Researcher: The target is sortase from Eubacteriales: MTSYKGKNDYLSIPSIGLALPVMQQWSYPGLKIAPGRYSGSLYTDDLVIAGHNYARHFSPLTQLTVGTEVLFVDMNDNTWHYAVSDTEVLQPTQIEEMAVKTPENNWDLTLFTCTTTGQARYALRCVRTDE

The starting minibinder is: MSEEEQDKLFDKMIEEAMAKAKTVKELADYFKKYIEISKEKGYELVYEYVLMAYEVWRDFRER

Predicted starting complex, target first:
Amino acid sequence: MTSYKGKNDYLSIPSIGLALPVMQQWSYPGLKIAPGRYSGSLYTDDLVIAGHNYARHFSPLTQLTVGTEVLFVDMNDNTWHYAVSDTEVLQPTQIEEMAVKTPENNWDLTLFTCTTTGQARYALRCVRTDE
Amino acid sequence: MSEEEQDKLFDKMIEEAMAKAKTVKELADYFKKYIEISKEKGYELVYEYVLMAYEVWRDFRER
């Protein structure tokens, strides 16, 4: 059985009381349920998470400011600490380029909104603070 | 009910659950109720989605 995999990572943003499971692999139907991993990983410092623009998912990300604490708890219960470093308003065609880390980029984690029609609106860039 | 209509019904169910549940337990209870409704009505696509939602949020509650 591979449809669910039994356990997920989770994302916490304490300042706004957000706590969500993060599915191991994103999909358009899956976004209706919870955010999912779009690409990258914690260990390569290029993790990208897609989330739906629901009020209880990623819609509130637009309220966050630089310096806001973001926590990612992996399946081994290790907590990875991040802080918001930048925000971007996205054009729908920017998703793939936006998710690629380049030498000019300084983010370690990206959260972005995506609807079930594939429209991305907002990305939150975060840098790891507990390295 | 067509798959398109079932997809829209699932959207409404998720929106209701996310808006009304105050705890993760309540959220999972909404999905459990929707599982029974979708089984009773024969809504196979809704059933598949709601079952996954229930399992994801039930397991999140247990962490």

Modeller: Every structure and binding effect we discuss is computed, not measured in a laboratory.

Researcher: Binder Glu55, in helix 3, rests against target Tyr4. If I introduce Glu55Tyr, does binding go down?

Modeller: No, predicted binding holds steady, and Glu55 stays. Tyrosine also lies against target Tyr4, so an aromatic ring apparently adds little here.

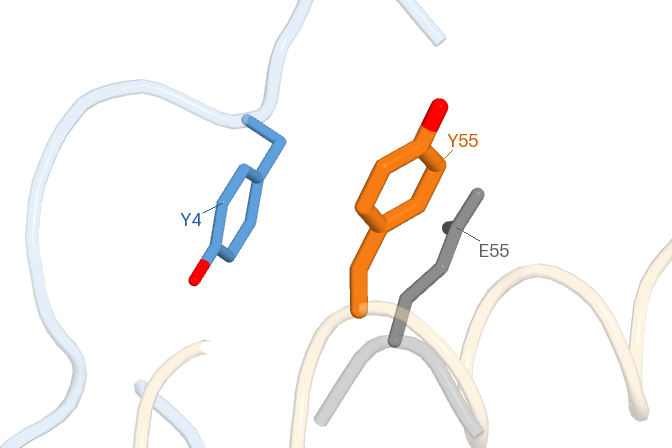
Glu55Tyr beside target Tyr4, with the old side chain gray, the new one orange and target residues blue. Each close-up shows one of several predicted models, with close polar atoms joined by dashes; the description keeps to bonds found in a majority of the models.

Researcher: Binder Trp57, in helix 3, touches target Leu20 and Pro21 and hydrogen-bonds to the target's Ile33 backbone. What happens to binding with Trp57Lys?

Modeller: Binding is expected to deteriorate. This candidate has no reliable bound position, so its contacts are uncertain. A flexible, charged lysine probably cannot replace a broad ring on that nonpolar surface.

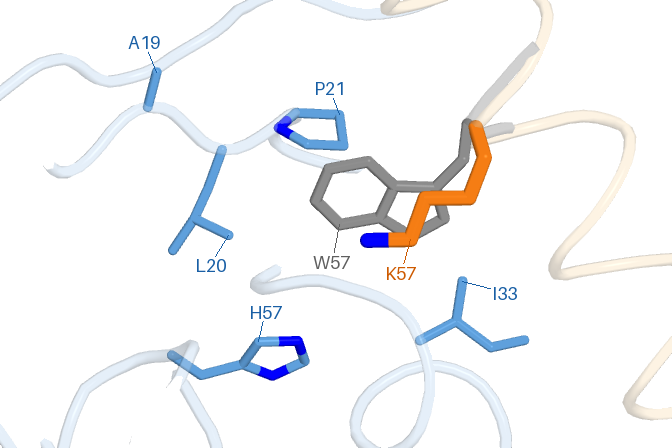
Trp57Lys with target Leu20, Pro21 and Ile33.

Researcher: In helix 1, binder Phe10 leans on target Lys32 and Ile33. Would Phe10Ile strengthen the grip?

Modeller: No, modelled binding stays roughly where it was, so Phe10 remains. Isoleucine makes no lasting target contact, and binder Asp7 loses its salt bridge to target Lys32. Binder Tyr49 may compensate, reaching target Lys32 and Ile33 and hydrogen-bonding to the target's Pro29 backbone.

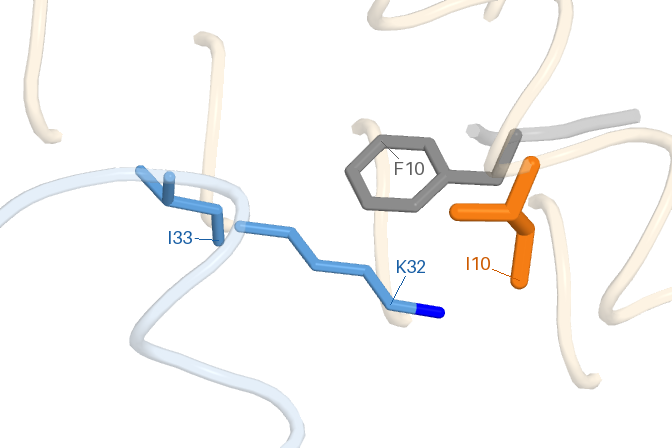
Phe10Ile with target Lys32 and Ile33.

Researcher: Binder Ala19, in helix 1, has no consistent contact with the target. How would Ala19Val change engagement?

Modeller: It greatly weakens predicted engagement, leaving the binder's placement uncertain. Contacts don't explain this. Valine is bulkier and less suited to helices than alanine, so it may disturb the binder's fold.

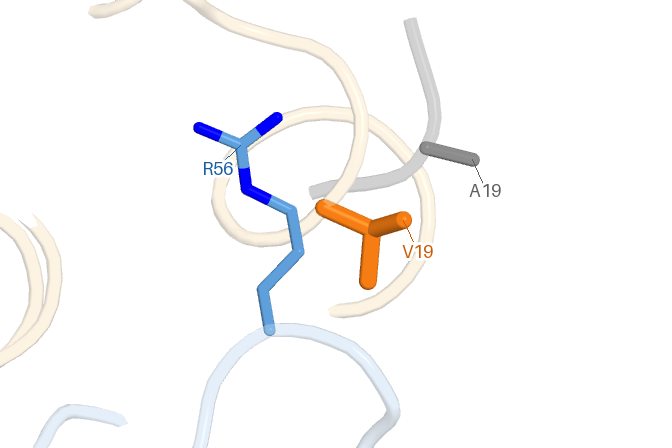
Ala19Val overlaid on the parent sequence's pose, with target Arg56.

Researcher: Binder Met18, also in helix 1, lies against target Arg56 and His57. How would you characterise the impact of Met18His on the bound state?

Modeller: The computed bound state is greatly stabilised, and this candidate becomes the parent sequence. Histidine contacts target Tyr54 and His57 and hydrogen-bonds to the target's Lys32 backbone. A compact polar ring plausibly suits this mix of aromatic side chains and exposed backbone.

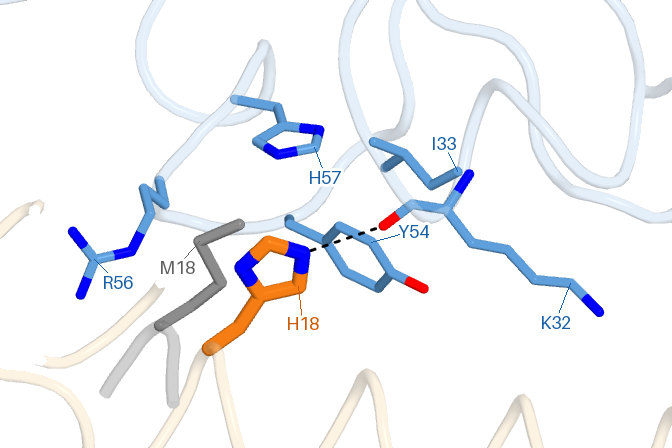
Met18His with target Lys32, Tyr54, Arg56 and His57.

Researcher: Binder Phe60, in helix 3, covers target Tyr10, Ala19, Leu20 and Pro21. So if I introduce Phe60Met, does binding go down?

Modeller: Yes, predicted binding drops. Methionine reaches the same residues, but its flexible chain probably fills this largely nonpolar patch less well than a flat, rigid ring.

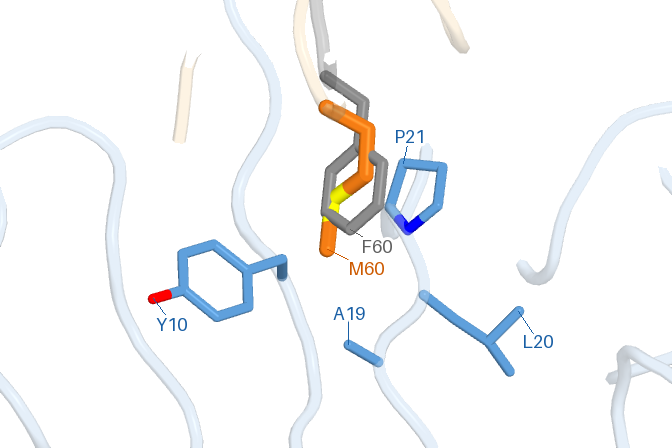
Phe60Met with target Tyr10, Ala19, Leu20 and Pro21.

Researcher: Binder Leu27, in helix 2, only grazes target Arg56. What happens when the binder carries Leu27Val?

Modeller: Binding is predicted to deteriorate. Valine still grazes target Arg56, but binder His18 loses its hold on target Lys32, Tyr54 and His57. The longer leucine may help position helix 1.

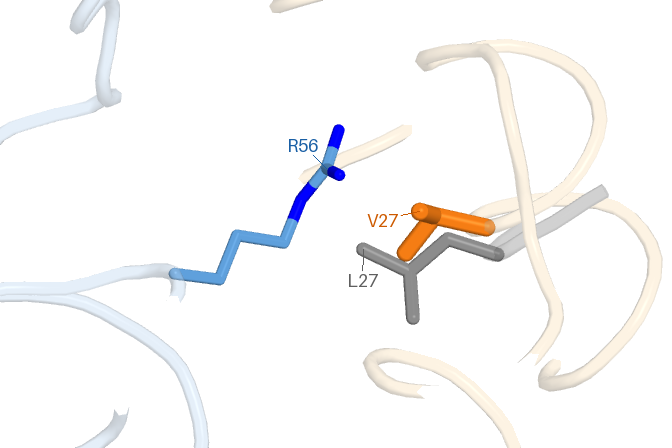
Leu27Val with target Arg56.

Researcher: In the parent sequence, binder Asp59 in helix 3 just brushes target Gly6. Would Asp59Val strengthen the grip?

Modeller: No, it weakens the modelled grip, although valine makes fuller contact with target Gly6. This loop, which includes target Lys7, may prefer a polar, negatively charged neighbour.

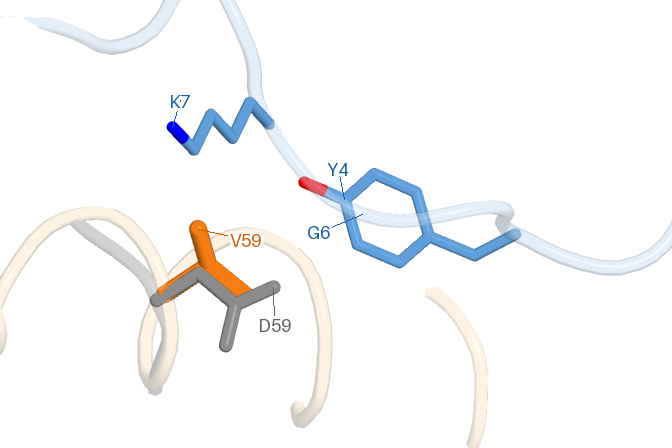
Asp59Val with target Tyr4, Gly6 and Lys7.

Researcher: The binder's terminal Arg63 forms a salt bridge with target Asp77, hydrogen-bonds to the backbone of target Asn8 and Asp74, and touches target Tyr10. It also sits near the like charge of target Lys7. How would Arg63Ile change engagement?

Modeller: It weakens computed engagement. Isoleucine trades those interactions for contact with target Ala19, and binder His18 loses its hydrogen bond to target Lys32. Arginine's polar network probably outweighs any repulsion from the nearby lysine.

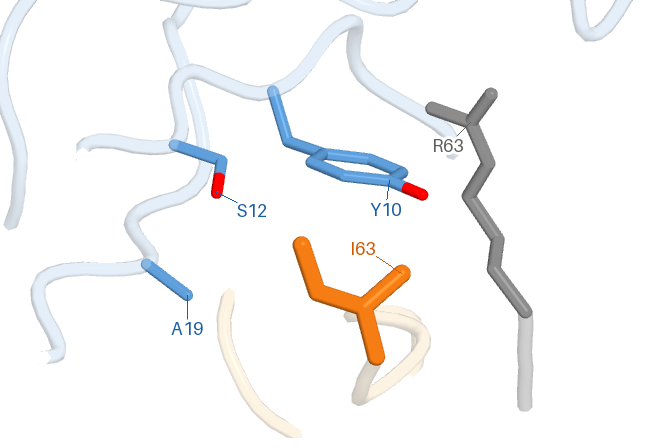
Arg63Ile with target Tyr10, Ser12 and Ala19, the earlier binder overlaid on the new pose.

Researcher: Binder Phe60 sits on target Tyr10, Ala19, Leu20 and Pro21. How does Phe60Tyr affect the bound state?

Modeller: The predicted bound state is strongly destabilised. Tyrosine keeps those contacts and adds a hydrogen bond to the target's Ala19 backbone, while binder Arg63 loses its bond to target Asp74. Stripping water from the hydroxyl and making room for it may cost more than the new bond returns.

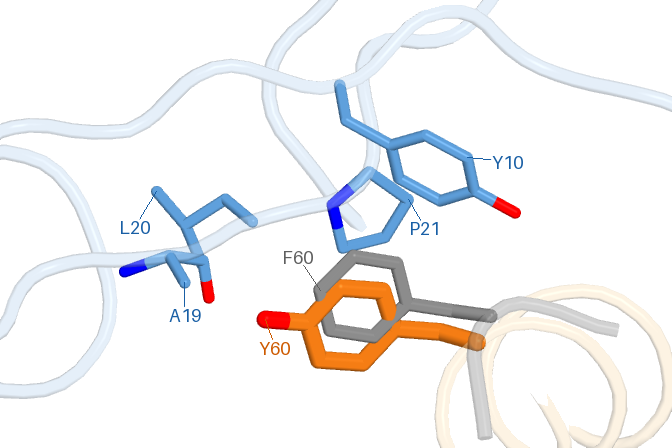
Phe60Tyr with target Tyr10, Ala19, Leu20 and Pro21.

Researcher: And if I replace the ring on that same patch through Phe60Val, does binding go down?

Modeller: Yes, modelled binding drops sharply. Valine reaches only target Leu20 and Pro21, and binder His18 and Arg63 lose their hydrogen bonds to target Lys32 and Asp74, respectively. Valine seems too short for the patch. Taken with methionine and tyrosine, it suggests that size, shape and polarity all matter here.

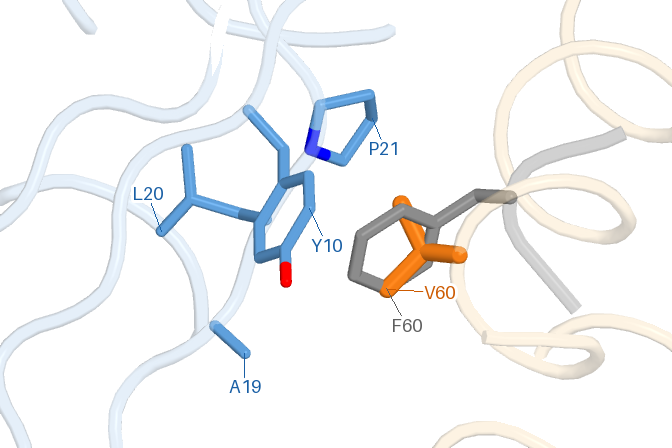
Phe60Val with target Tyr10, Ala19, Leu20 and Pro21.

Researcher: Binder Asp11, in helix 1, forms a salt bridge with target Lys32. What happens to binding with Asp11Asn?

Modeller: Binding is expected to stay level, so Asp11 is kept. Asparagine touches and hydrogen-bonds to target Lys32, while binder Leu27 settles against target Arg56. A neutral polar partner can apparently stand in for the charge.

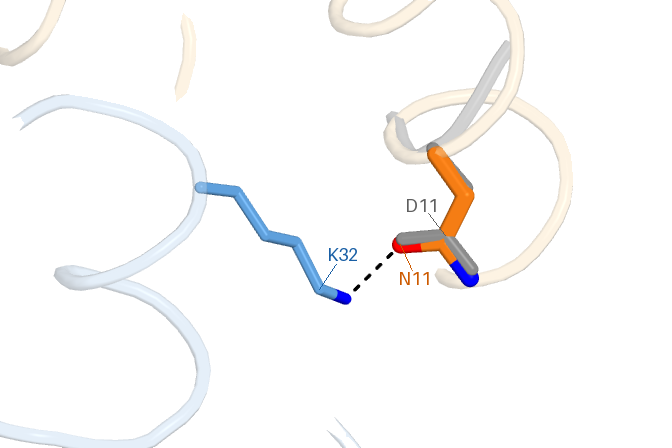
Asp11Asn with target Lys32.

Researcher: Binder Arg61, in helix 3, makes no sustained target contact. Would Arg61Tyr strengthen the grip?

Modeller: Yes, it greatly strengthens predicted binding and joins Met18His in the parent sequence. The contacts don't show why. Tyrosine makes no sustained target contact either, binder Ile14 loses contact with target Lys32, and binder His18 loses its interactions with target Lys32 and His57. An effect on the binder's own shape or charge is possible.

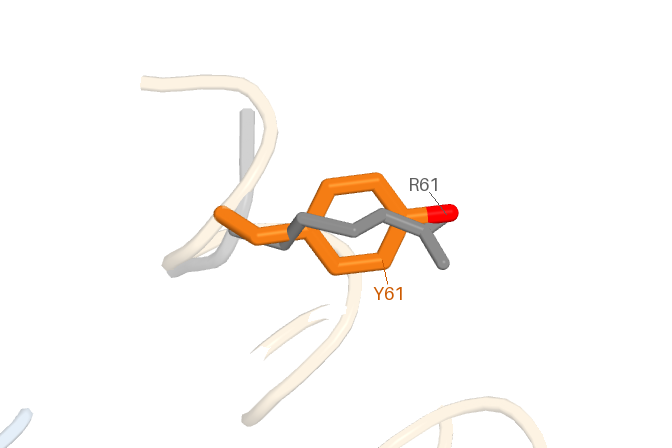
Arg61Tyr, with no target residue close enough to draw.

Researcher: Binder Arg63 still links to target Asn8, Asp74 and Asp77, and now lies against target Lys7 as well as Tyr10. How would Arg63Leu change engagement?

Modeller: It severely weakens computed engagement. Leucine touches target Tyr4 and Tyr10 but loses the polar links. Binder Glu55, Val56 and Asp59 lose interactions with target Tyr4, though binder Ile14 regains target Lys32. As with isoleucine, nonpolar contact seems a poor substitute for arginine's charge and hydrogen bonds.

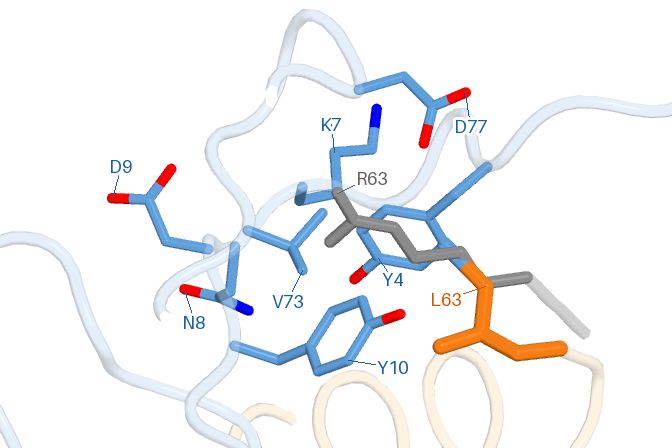
Arg63Leu with target Tyr4, Lys7, Asn8, Tyr10 and Asp77.

Researcher: Binder Asp7, in helix 1, now only skims target Lys32. How would you characterise the impact of Asp7Glu?

Modeller: The modelled bound state is strongly destabilised. Glutamate finds no stable target partner, and binder Asp59 loses the hydrogen bond it makes to target Tyr4 in the parent sequence, while binder His18 regains target His57. These shifts don't readily explain so large an effect from a change that preserves charge.

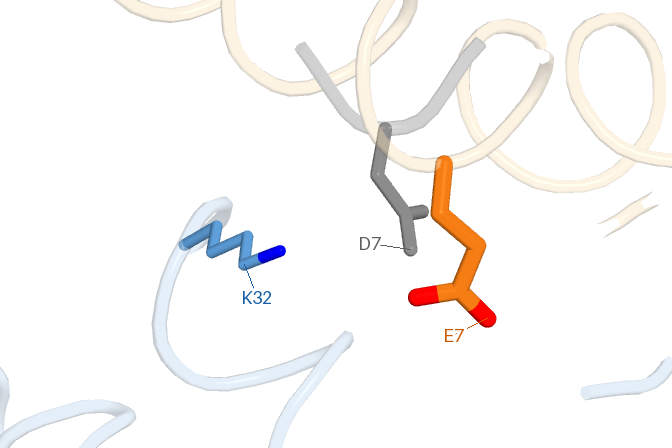
Asp7Glu with target Lys32.

Researcher: Binder Asp11 still pairs with target Lys32. If I introduce Asp11Leu, does binding go down?

Modeller: Yes, predicted binding falls steeply. Leucine contacts target Tyr54 instead, binder Ile14 loses that tyrosine, and binder Ala21 loses its backbone hydrogen bond to target Arg56. Since asparagine is tolerated in the earlier parent sequence, this position probably needs a polar partner for the lysine more than a charge.

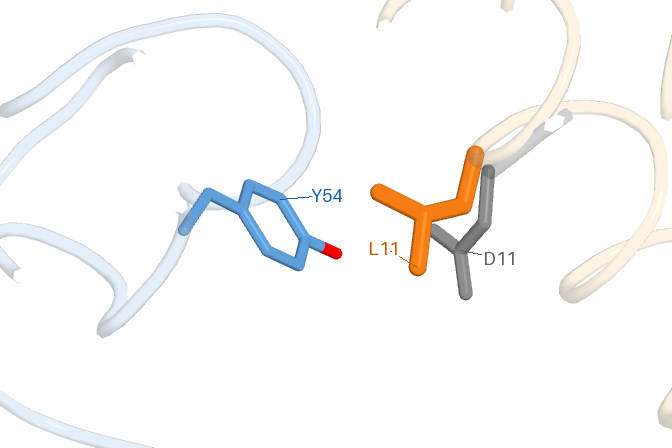
Asp11Leu with target Tyr54, the earlier binder overlaid on the new pose.

Researcher: Which design is best overall?

Modeller: Met18His/Arg61Tyr, which is predicted to bind far better than the start and has a confidently modelled interface. Its sequence is: MSEEEQDKLFDKMIEEAHAKAKTVKELADYFKKYIEISKEKGYELVYEYVLMAYEVWRDFYER

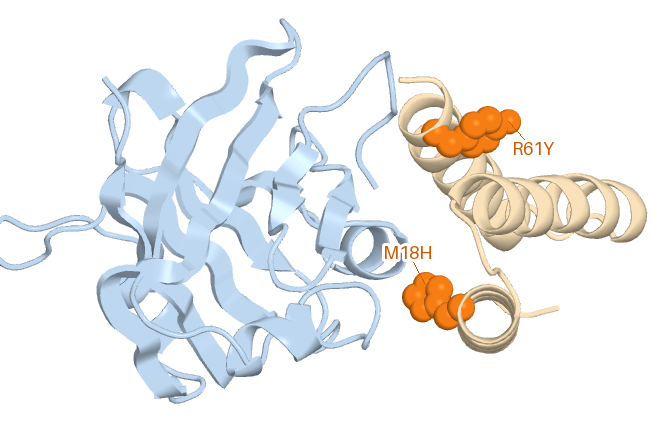
The whole complex, with the target pale blue, the binder pale orange and the Met18His/Arg61Tyr side chains as orange spheres.

Researcher: What does this target want from a binder?

Modeller: The predictions favor a nonpolar centre with polar anchors on either side. In binder helix 3, Trp57 and Phe60 lay broad rings over target Leu20 and Pro21. Binder Met52, Ala53 and Val56 meet target Ile33, although no candidate tests them. On one side, binder Arg63 supplies a long, positive hydrogen-bond donor for target Asp77 and nearby backbone. On the other, the predictions favor aspartate or asparagine at binder position 11, facing target Lys32, and histidine at 18, which in the best design touches target Tyr54 and Arg56 and makes a backbone hydrogen bond to the latter.

They also favor binder Tyr61, Ala19, Leu27 and Asp7, despite little or no direct contact, while positions 10 and 55 tolerate the changes tried. In the binder, they argue against lysine at 57, a smaller or hydroxyl-bearing side chain at 60, branched nonpolar residues at 11, 59 or 63, valine at 19 or 27, and glutamate at 7.